# Antibody Fv variants against a Zn-ribbon OB-fold protein

The target was a Zn-ribbon domain-containing OB-fold protein from Alphaproteobacteria.

Target sequence (possibly a single domain): MIEHLVPMSGDRPYPPRTTDFTQTFWDGLSERRFLTTVCKECGKKTFPPKPICPACMSAKVEWVELAGEGHIYSFTIIHAAPSIFSQETPYAVGIVDTVEGLRLGARLLMSPDRLRVSMPVSIARMDYEDGPYFGFVETKGDSADV

Starting Fv, numbered sequentially along each chain: VH: QVQLQHSGGGLEQPGGSLRISCAASGFTFSNYSFSWVRQAPGKGLQWVSTIGQSGRVTHYADSVRGRFTVSRDTSKNMVYLQMNSLRVEDTALYYCVKSGTALRFWGQGTLVTVSS VL: DIQMTQSPATLSVSPGETVTLSCRASQSIGRFVAWYRHKAGQAPMILVSGAGTLASGAPARFSGSGYGTEFTLTITSLQSEDFAVYYCLQYLSKPYTFGQGTKVEVK

Computed backbone of the complex, before any changes:
Amino acid sequence: MIEHLVPMSGDRPYPPRTTDFTQTFWDGLSERRFLTTVCKECGKKTFPPKPICPACMSAKVEWVELAGEGHIYSFTIIHAAPSIFSQETPYAVGIVDTVEGLRLGARLLMSPDRLRVSMPVSIARMDYEDGPYFGFVETKGDSADV
Amino acid sequence: QVQLQHSGGGLEQPGGSLRISCAASGFTFSNYSFSWVRQAPGKGLQWVSTIGQSGRVTHYADSVRGRFTVSRDTSKNMVYLQMNSLRVEDTALYYCVKSGTALRFWGQGTLVTVSS
Amino acid sequence: DIQMTQSPATLSVSPGETVTLSCRASQSIGRFVAWYRHKAGQAPMILVSGAGTLASGAPARFSGSGYGTEFTLTITSLQSEDFAVYYCLQYLSKPYTFGQGTKVEVK
């Protein structure tokens, strides 16, 4: 269950192009769940969710909730962005290694001056006026909830 | 220009059924959730139901659960509220709301009256 | 369920005044509060979301503040269209719940 909800201004810069398959992910975010697919044949999880396992090509995938925990593998700060992001600059993006062993790109929502490689992070839902997106916030060291 | 056009309101007897509808235009329908909110005469706003982008996830206020069903039809850009086992207290102006995380864009509403 | 309690129930003021409306949540809801103006015969209009973010199309005279359980909406220099009922909404979790409303009326 996603515990960090971050209000955002305006609409999502790239509203998702939803398909029958991807709608499960976006419905999940609306319900505070961070979902992906796991292959029933080989057990591999992949992010983004995929209807066919890229490791073994099986179409037998099911939806599973991720813990929403990991650490920063790498990051960068965006100072000049396409105009649809202009109200959000400067902002950080990075690669997060999750506790499940997945590597994914995401927004990093802490202050840019706090960013460091290996920083522990937790999933956050970014609540835009038109719908949810996701990013990561810094995990507080002694909090049992993060 | 976002537009939410209501239809299907009217008068019904207690225990009866009625379906109200909301036609959406001016945006990509499948990207948004929708909510129903009602206001009974002389009362405040009450959230009734929400349907997610896929139509697979639905939520209901306790007062309507089991009696009302929210649905959507992406091919027609329509949101529906099927109201069964109607009660006098269901009398209200019903608003269709294009939702994100907050209840942002509201239609003008349709009146449902339940009386014997 | 999370209860939202608005105060005052009614506020009698003159045009051009600055007013502050209050909303209290029965438990912490972070910043997940929206404010609405509801004029008779019209659909509700969102003014503020995220406790303090002015909604697109809302007049600049509206501002919101708060975190946790205590929230306010401030209207500077009331206009004629501002004599209406105002609602706060918590949208952290379902069931979404509105406050009972504050009526702002001409003195």

All structures and outcomes here were computed, and none was measured experimentally.

## Heavy Tyr32Phe + light Gly50Leu + light Leu54Thr

Heavy Tyr32 in CDR-H1 rested against target Asp130. In CDR-L2, light Gly50 and Leu54 grazed target Pro7 and Glu129, respectively. Predicted binding was greatly reduced from the starting design. The variant had no reliable pose, so the lost hydroxyl, the added bulk and the shortened side chain could not be told apart as causes.

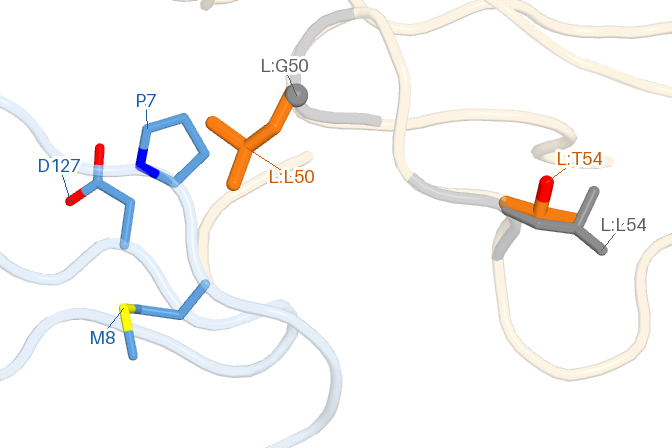
Light Gly50Leu + Leu54Thr, laid onto the starting pose near target Pro7, Met8 and Asp127, with old side chains gray, new ones orange and target residues blue. These views use one predicted model apiece and draw its polar contacts as dashes; the text counts only contacts that most of the models share.

## Heavy Gly100Ser + Arg104Lys

In CDR-H3, Gly100 brushed target Glu129, Asp130 and Gly131, and Arg104 formed salt bridges with target Asp11 and Glu129. The modelled interaction became far weaker, with no dependable pose. Lysine keeps the charge but may have bridged the carboxylates less well, or serine may have disturbed the loop.

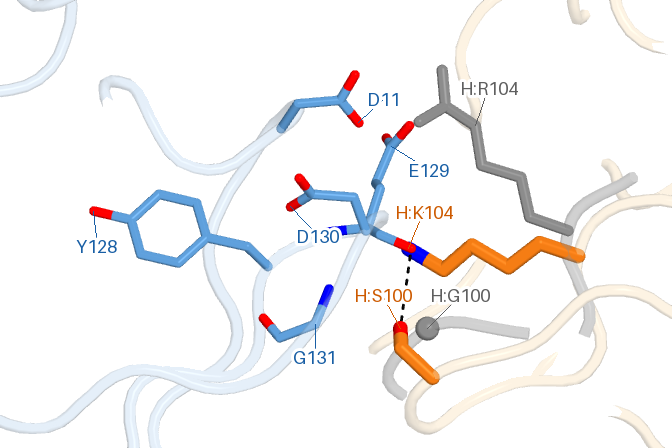
Heavy Gly100Ser + Arg104Lys beside target Asp11, Glu129 and Asp130.

## Heavy Thr101Gln + light Leu54Tyr

Heavy Thr101 packed against target Asp127, Gly131 and Pro132 and hydrogen-bonded to the Tyr128 backbone. Light Leu54 lay at the fringe of target Glu129. Computed binding fell steeply, leaving the pose uncertain. Glutamine's longer reach may have misplaced its polar group, though the tyrosine could also have been responsible.

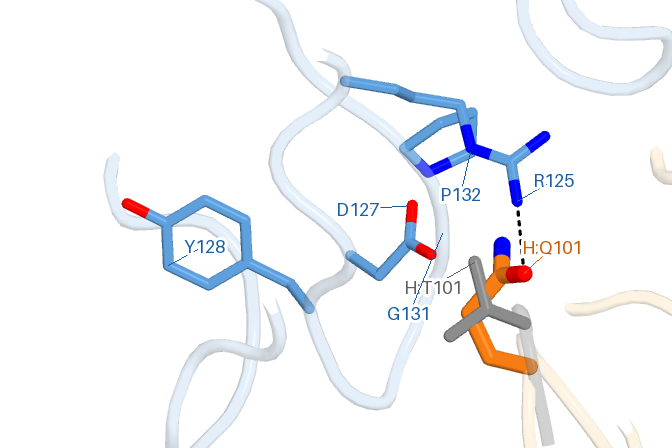
Heavy Thr101Gln near target Asp127, Tyr128 and Pro132.

## Heavy His59Asn + Thr101Arg

His59 in CDR-H2 touched and hydrogen-bonded to Glu31 on the target's helix, while Thr101 sat against the target's Asp127–Pro132 segment. This variant was predicted to bind much more weakly and had no convincing pose. Arginine might complement that acidic segment, but was perhaps too large. Asparagine may also have fallen short of Glu31.

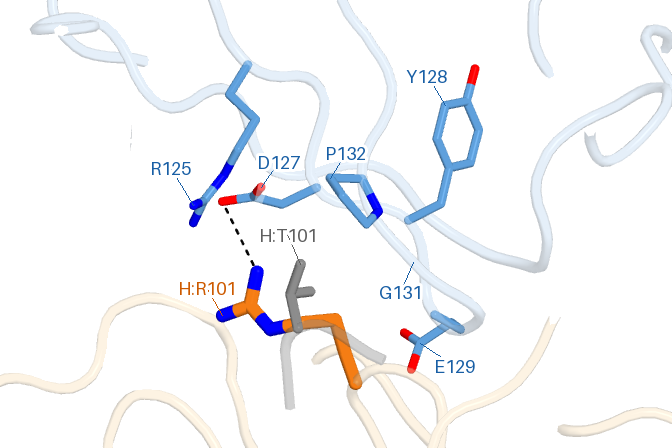
Heavy Thr101Arg near target Arg125, Asp127 and Glu129.

## Heavy Thr101Arg + light Leu92Gln

The same arginine was paired with a change at light Leu92, a CDR-L3 residue in hydrophobic contact with target Leu5. Predicted affinity was far lower, and the pose was unresolved. Every replacement of Thr101 had now accompanied a large predicted loss, suggesting a need for a compact residue, although none was tested alone.

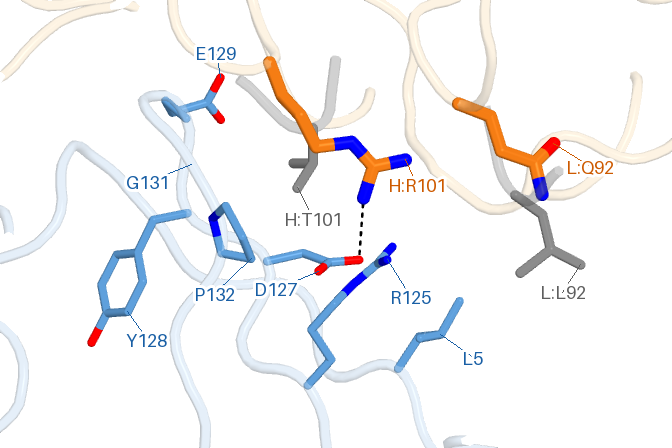
Heavy Thr101Arg + light Leu92Gln with target Leu5, Asp127 and Tyr128.

## Heavy Asn31Asp + light Arg31Lys

Heavy Asn31 hydrogen-bonded through its backbone to target Arg12 and through its side chain to the Pro16 backbone. Light Arg31 leaned on target Pro7. Predicted binding dropped sharply, so the starting design remained the current lead. No trustworthy pose emerged. Aspartate cannot donate a side-chain hydrogen bond to a carbonyl, a possible cause that was not separated from the lysine.

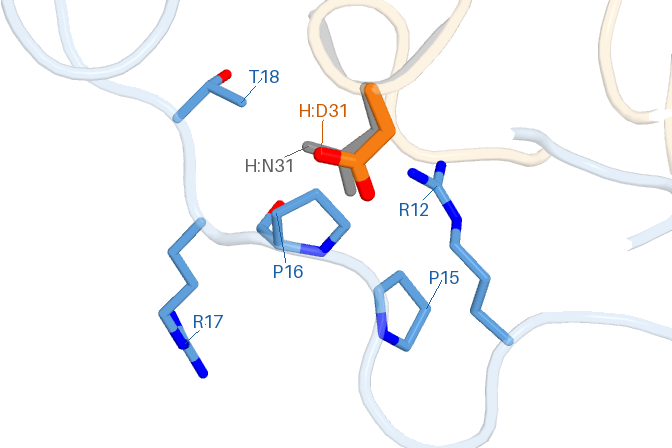
Heavy Asn31Asp laid onto the starting pose near target Arg12 and Pro16.

## Heavy Val57Ile + light Phe32Tyr + light Thr53Asn

Heavy Val57 lay against target Asp27 and Glu31. Light Phe32 in CDR-L1 covered target Leu5 and Pro7, and light Thr53 contacted target Ser9. Predicted binding was improved, and this variant became the current lead.

Ile57 kept valine's partners. Light Tyr32 retained the ring packing, extended it to target Asp127, and hydrogen-bonded to Asp127 and the Val6 backbone. Light Asn53 added hydrogen bonds to target Ser9 and the Met8 backbone. The new polar contacts plausibly helped, but the credit could not be divided.

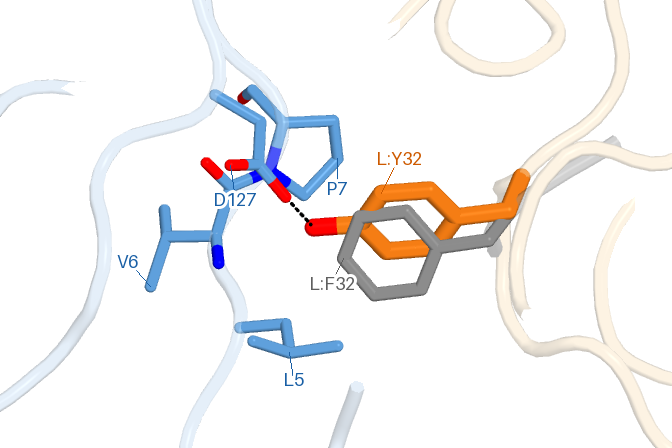
Light Phe32Tyr among target Leu5, Val6, Pro7 and Asp127.

## Heavy Ala102Ile

Ala102 in CDR-H3 had no stable contact with the target. With isoleucine the modelled interaction got stronger, and the change was carried forward. Ile102 packed against target Glu129, and heavy Thr101 gained a backbone-to-backbone hydrogen bond with that residue, though light Asn53 lost its bond to Ser9. The branched side chain probably covered the glutamate's aliphatic portion and steadied the loop.

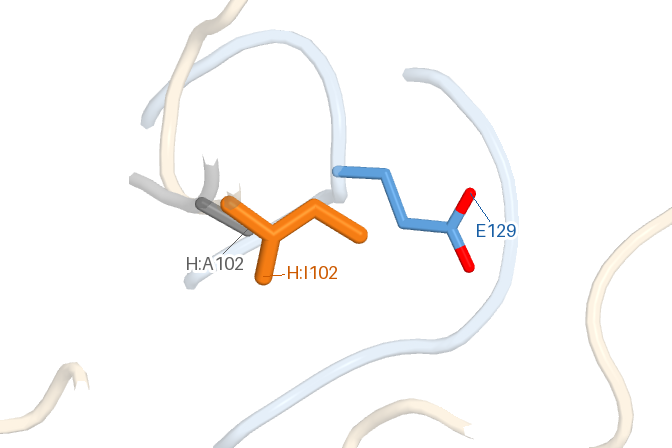
Heavy Ala102Ile beside target Glu129.

## Heavy Gly52Ser + heavy Ile102Ser + light Asn53Thr

Heavy Gly52 made no lasting target contact, heavy Ile102 rested on target Glu129, and light Asn53 on target Ser9. Computed binding went down relative to the current lead. Ser102 no longer held Glu129, while heavy Ser52 and light Thr53 only skimmed Asp27 and Ser9, respectively. Lost packing at 102 fitted the earlier alanine comparison, but the other changes may have contributed.

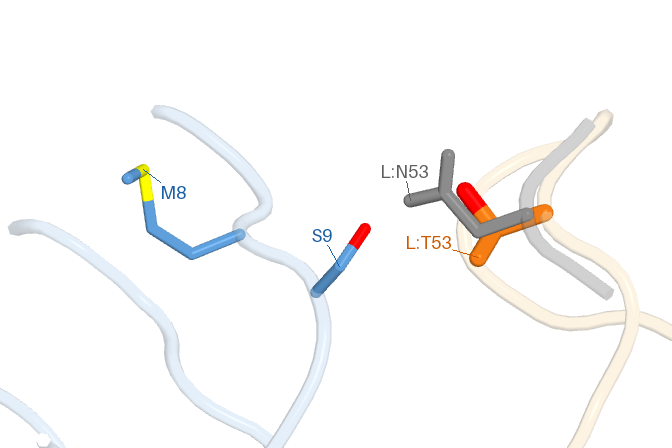
Light Asn53Thr near target Met8 and Ser9.

## Heavy Gly100Ala

Gly100 lightly touched the target's Glu129–Gly131 stretch. Adding a methyl group lowered predicted affinity. Ala100 grazed only Glu129, and the backbone hydrogen bond between heavy Thr101 and target Glu129 disappeared. Glycine's small size or conformational freedom likely let CDR-H3 settle against the target.

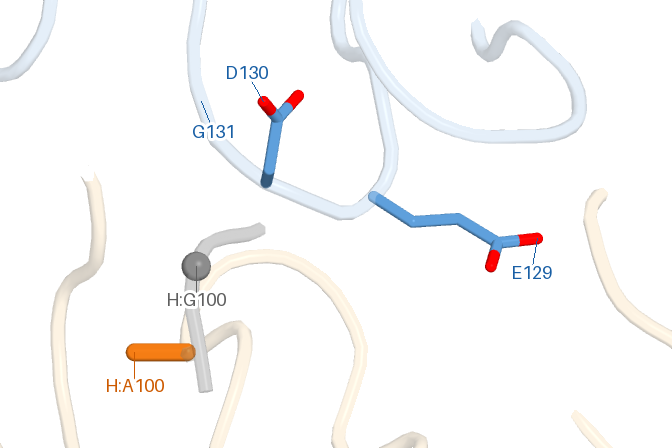
Heavy Gly100Ala near target Glu129, Asp130 and Gly131.

## Light Val33Leu

Val33 in CDR-L1 did not consistently reach the target. Predicted binding was essentially unchanged, and the current lead was kept. Leucine also stayed out of the interface, which probably explained the tolerance.

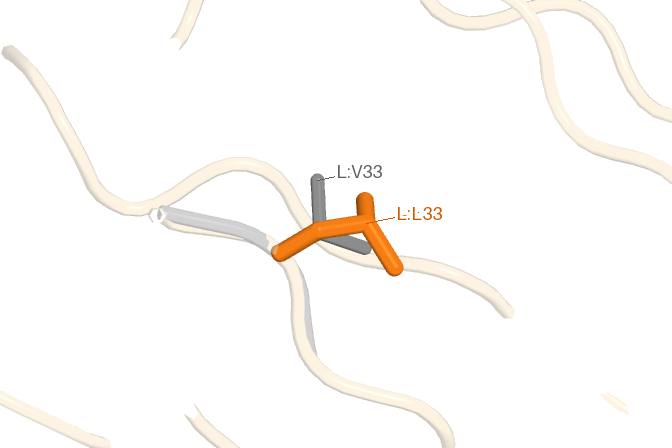
Light Val33Leu, with no target residue close enough to draw.

## Light Tyr32Phe

Tyr32 packed against target Leu5, Pro7 and Asp127 and hydrogen-bonded to Asp127 and the Val6 backbone. Without its hydroxyl, the Fv was predicted to bind more weakly. Phenylalanine touched all of those residues but made neither hydrogen bond, and heavy Arg56 lost a bond to target Gln23. This isolated reversal suggested that the hydroxyl mattered beyond the ring's packing.

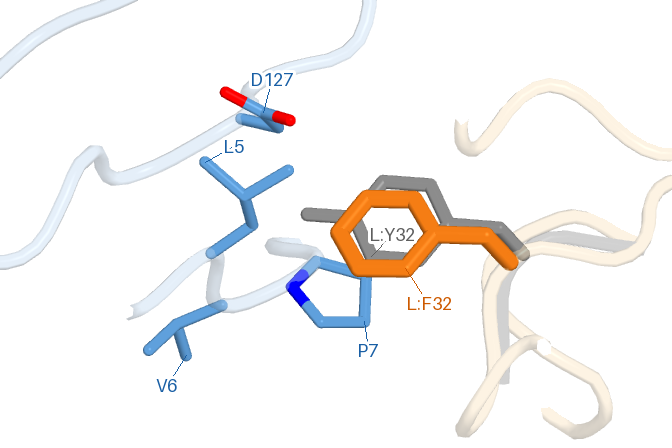
Light Tyr32Phe among target Leu5, Val6, Pro7 and Asp127.

## Heavy Gly100Tyr + Ile102Tyr

Gly100 skirted target Glu129–Gly131, and Ile102 lay on Glu129. Predicted binding was reduced, and neither change was retained.

Tyr100 packed broadly, hydrogen-bonded to target Arg125 and Asp127, and paired its backbone with Glu129. Tyr102 also bonded to Glu129, and light Leu92 reached target Val146. However, heavy Thr101 lost its bonds to the Tyr128 and Glu129 backbones, and light Ser49 its bond to Glu129. The rings apparently gained their contacts at the cost of the loop's existing fit.

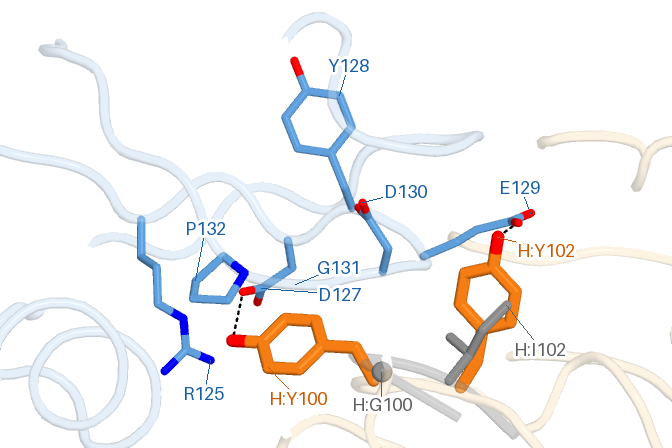
Heavy Gly100Tyr + Ile102Tyr against target Arg125 and Asp127–Pro132.

## Heavy Gly52Leu + Ser54Tyr

In CDR-H2, Gly52 had no steady partner, while Ser54 touched target Gln23 and hydrogen-bonded to Asp27. Computed binding went up, making this variant the current lead.

Tyr54 exchanged that hydrogen bond for packing across target Thr18, Gln23, Trp26 and Asp27, and Leu52 brushed Asp27, Ser30 and Glu31. Light Ser49 lost its bond to target Glu129. Fuller coverage of the helix was a likely reason for the gain, though neither change was isolated.

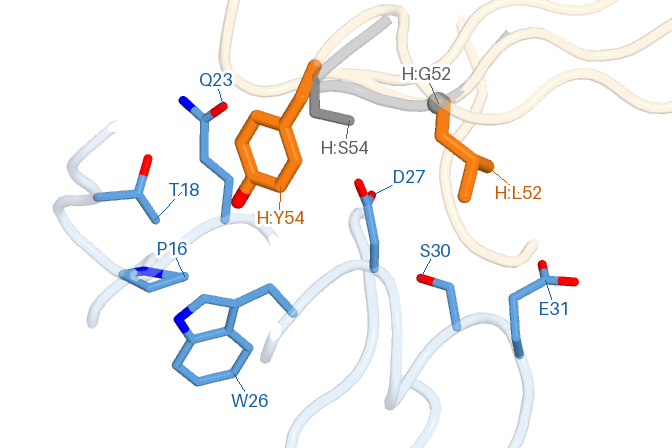
Heavy Gly52Leu + Ser54Tyr near target Thr18, Gln23, Trp26, Asp27 and Glu31.

## Heavy Tyr54Gly + Ser99Val

Tyr54 spanned target Thr18 and the helix, whereas Ser99 in CDR-H3 just reached target Glu129. Predicted affinity stayed about level, and the current lead stood.

Gly54 made a backbone hydrogen bond to target Asp27, and Val99 had no steady contact. Heavy Leu52 now packed on target Asp27 and Glu31, and heavy Asn31 bonded to Thr18, while heavy Arg56 lost Gln23 and the Asp20 backbone. These shifts may have offset one another, so the tyrosine did not appear indispensable.

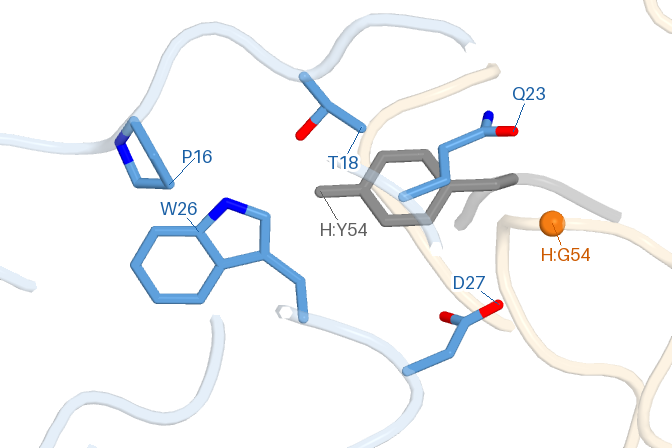
Heavy Tyr54Gly near target Thr18, Gln23, Trp26 and Asp27.

## Heavy Leu52Gly + Arg56Gly + Ile57Leu

Leu52 grazed the target helix, and Arg56 hydrogen-bonded to target Gln23, Thr24 and the Asp20 backbone. Ile57 contacted target Asp27 and Glu31. The modelled interaction weakened, and the changes were dropped.

Neither glycine held the target, and Leu57 kept only Glu31. Heavy Tyr54 also lost Asp27, although heavy Gln53 gained a bond to target Arg12. CDR-H2 probably had too little hold on the helix, with no single change shown to be responsible.

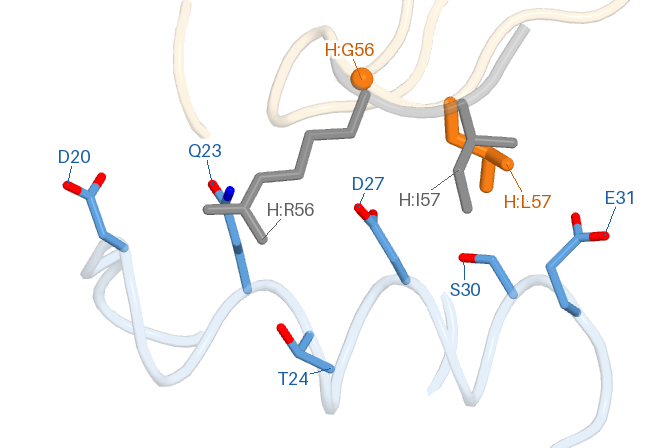
Heavy Arg56Gly + Ile57Leu near target Asp20, Gln23, Thr24, Asp27 and Glu31.

## Final design and target preferences

The best design carried heavy Gly52Leu + Ser54Tyr + Val57Ile + Ala102Ile and light Phe32Tyr + Thr53Asn. It was predicted to bind far more tightly than the starting Fv, with a confidently modelled interface.

Final sequence: VH: QVQLQHSGGGLEQPGGSLRISCAASGFTFSNYSFSWVRQAPGKGLQWVSTILQYGRITHYADSVRGRFTVSRDTSKNMVYLQMNSLRVEDTALYYCVKSGTILRFWGQGTLVTVSS VL: DIQMTQSPATLSVSPGETVTLSCRASQSIGRYVAWYRHKAGQAPMILVSGAGNLASGAPARFSGSGYGTEFTLTITSLQSEDFAVYYCLQYLSKPYTFGQGTKVEVK

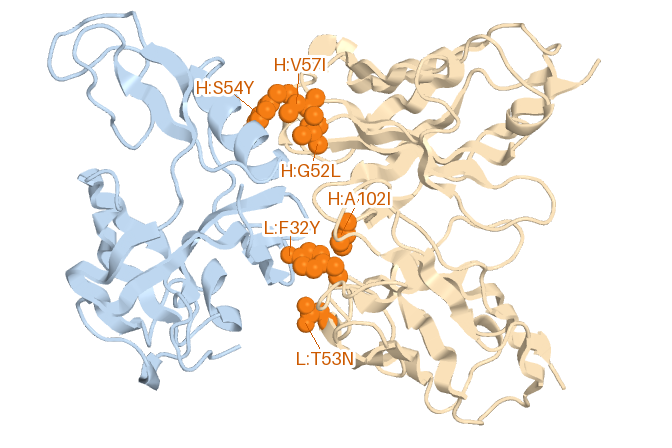
The final complex, with the target pale blue, the binder pale orange and side chains that differ from the start as orange spheres.

Along the target's acidic Asp127–Asp130 stretch, the predictions favored glycine at heavy 100 and hydrophobic isoleucine at heavy 102. Compact, polar heavy Thr101 bonded to the target backbone, positively charged heavy Arg104 paired with Glu129, and heavy Tyr32 rested on Asp130. Near the target's N terminus, they favored a hydroxyl-bearing ring at light 32, linking Leu5–Pro7 with Asp127, flanked by light Arg31 on Pro7 and light Asn53 on Ser9.

On the target helix, the favored combination was packing from heavy Leu52, Tyr54 and Ile57 with hydrogen bonds from heavy Arg56 and His59, though position 54 tolerated glycine in one variant. The predictions argued against adding a side chain at heavy 100 or removing the hydroxyl at light 32. On evidence from combined changes only, they also disfavored long residues at heavy 101, lysine at heavy 104, aspartate at heavy 31, and stripping heavy 52 and 56 to glycine.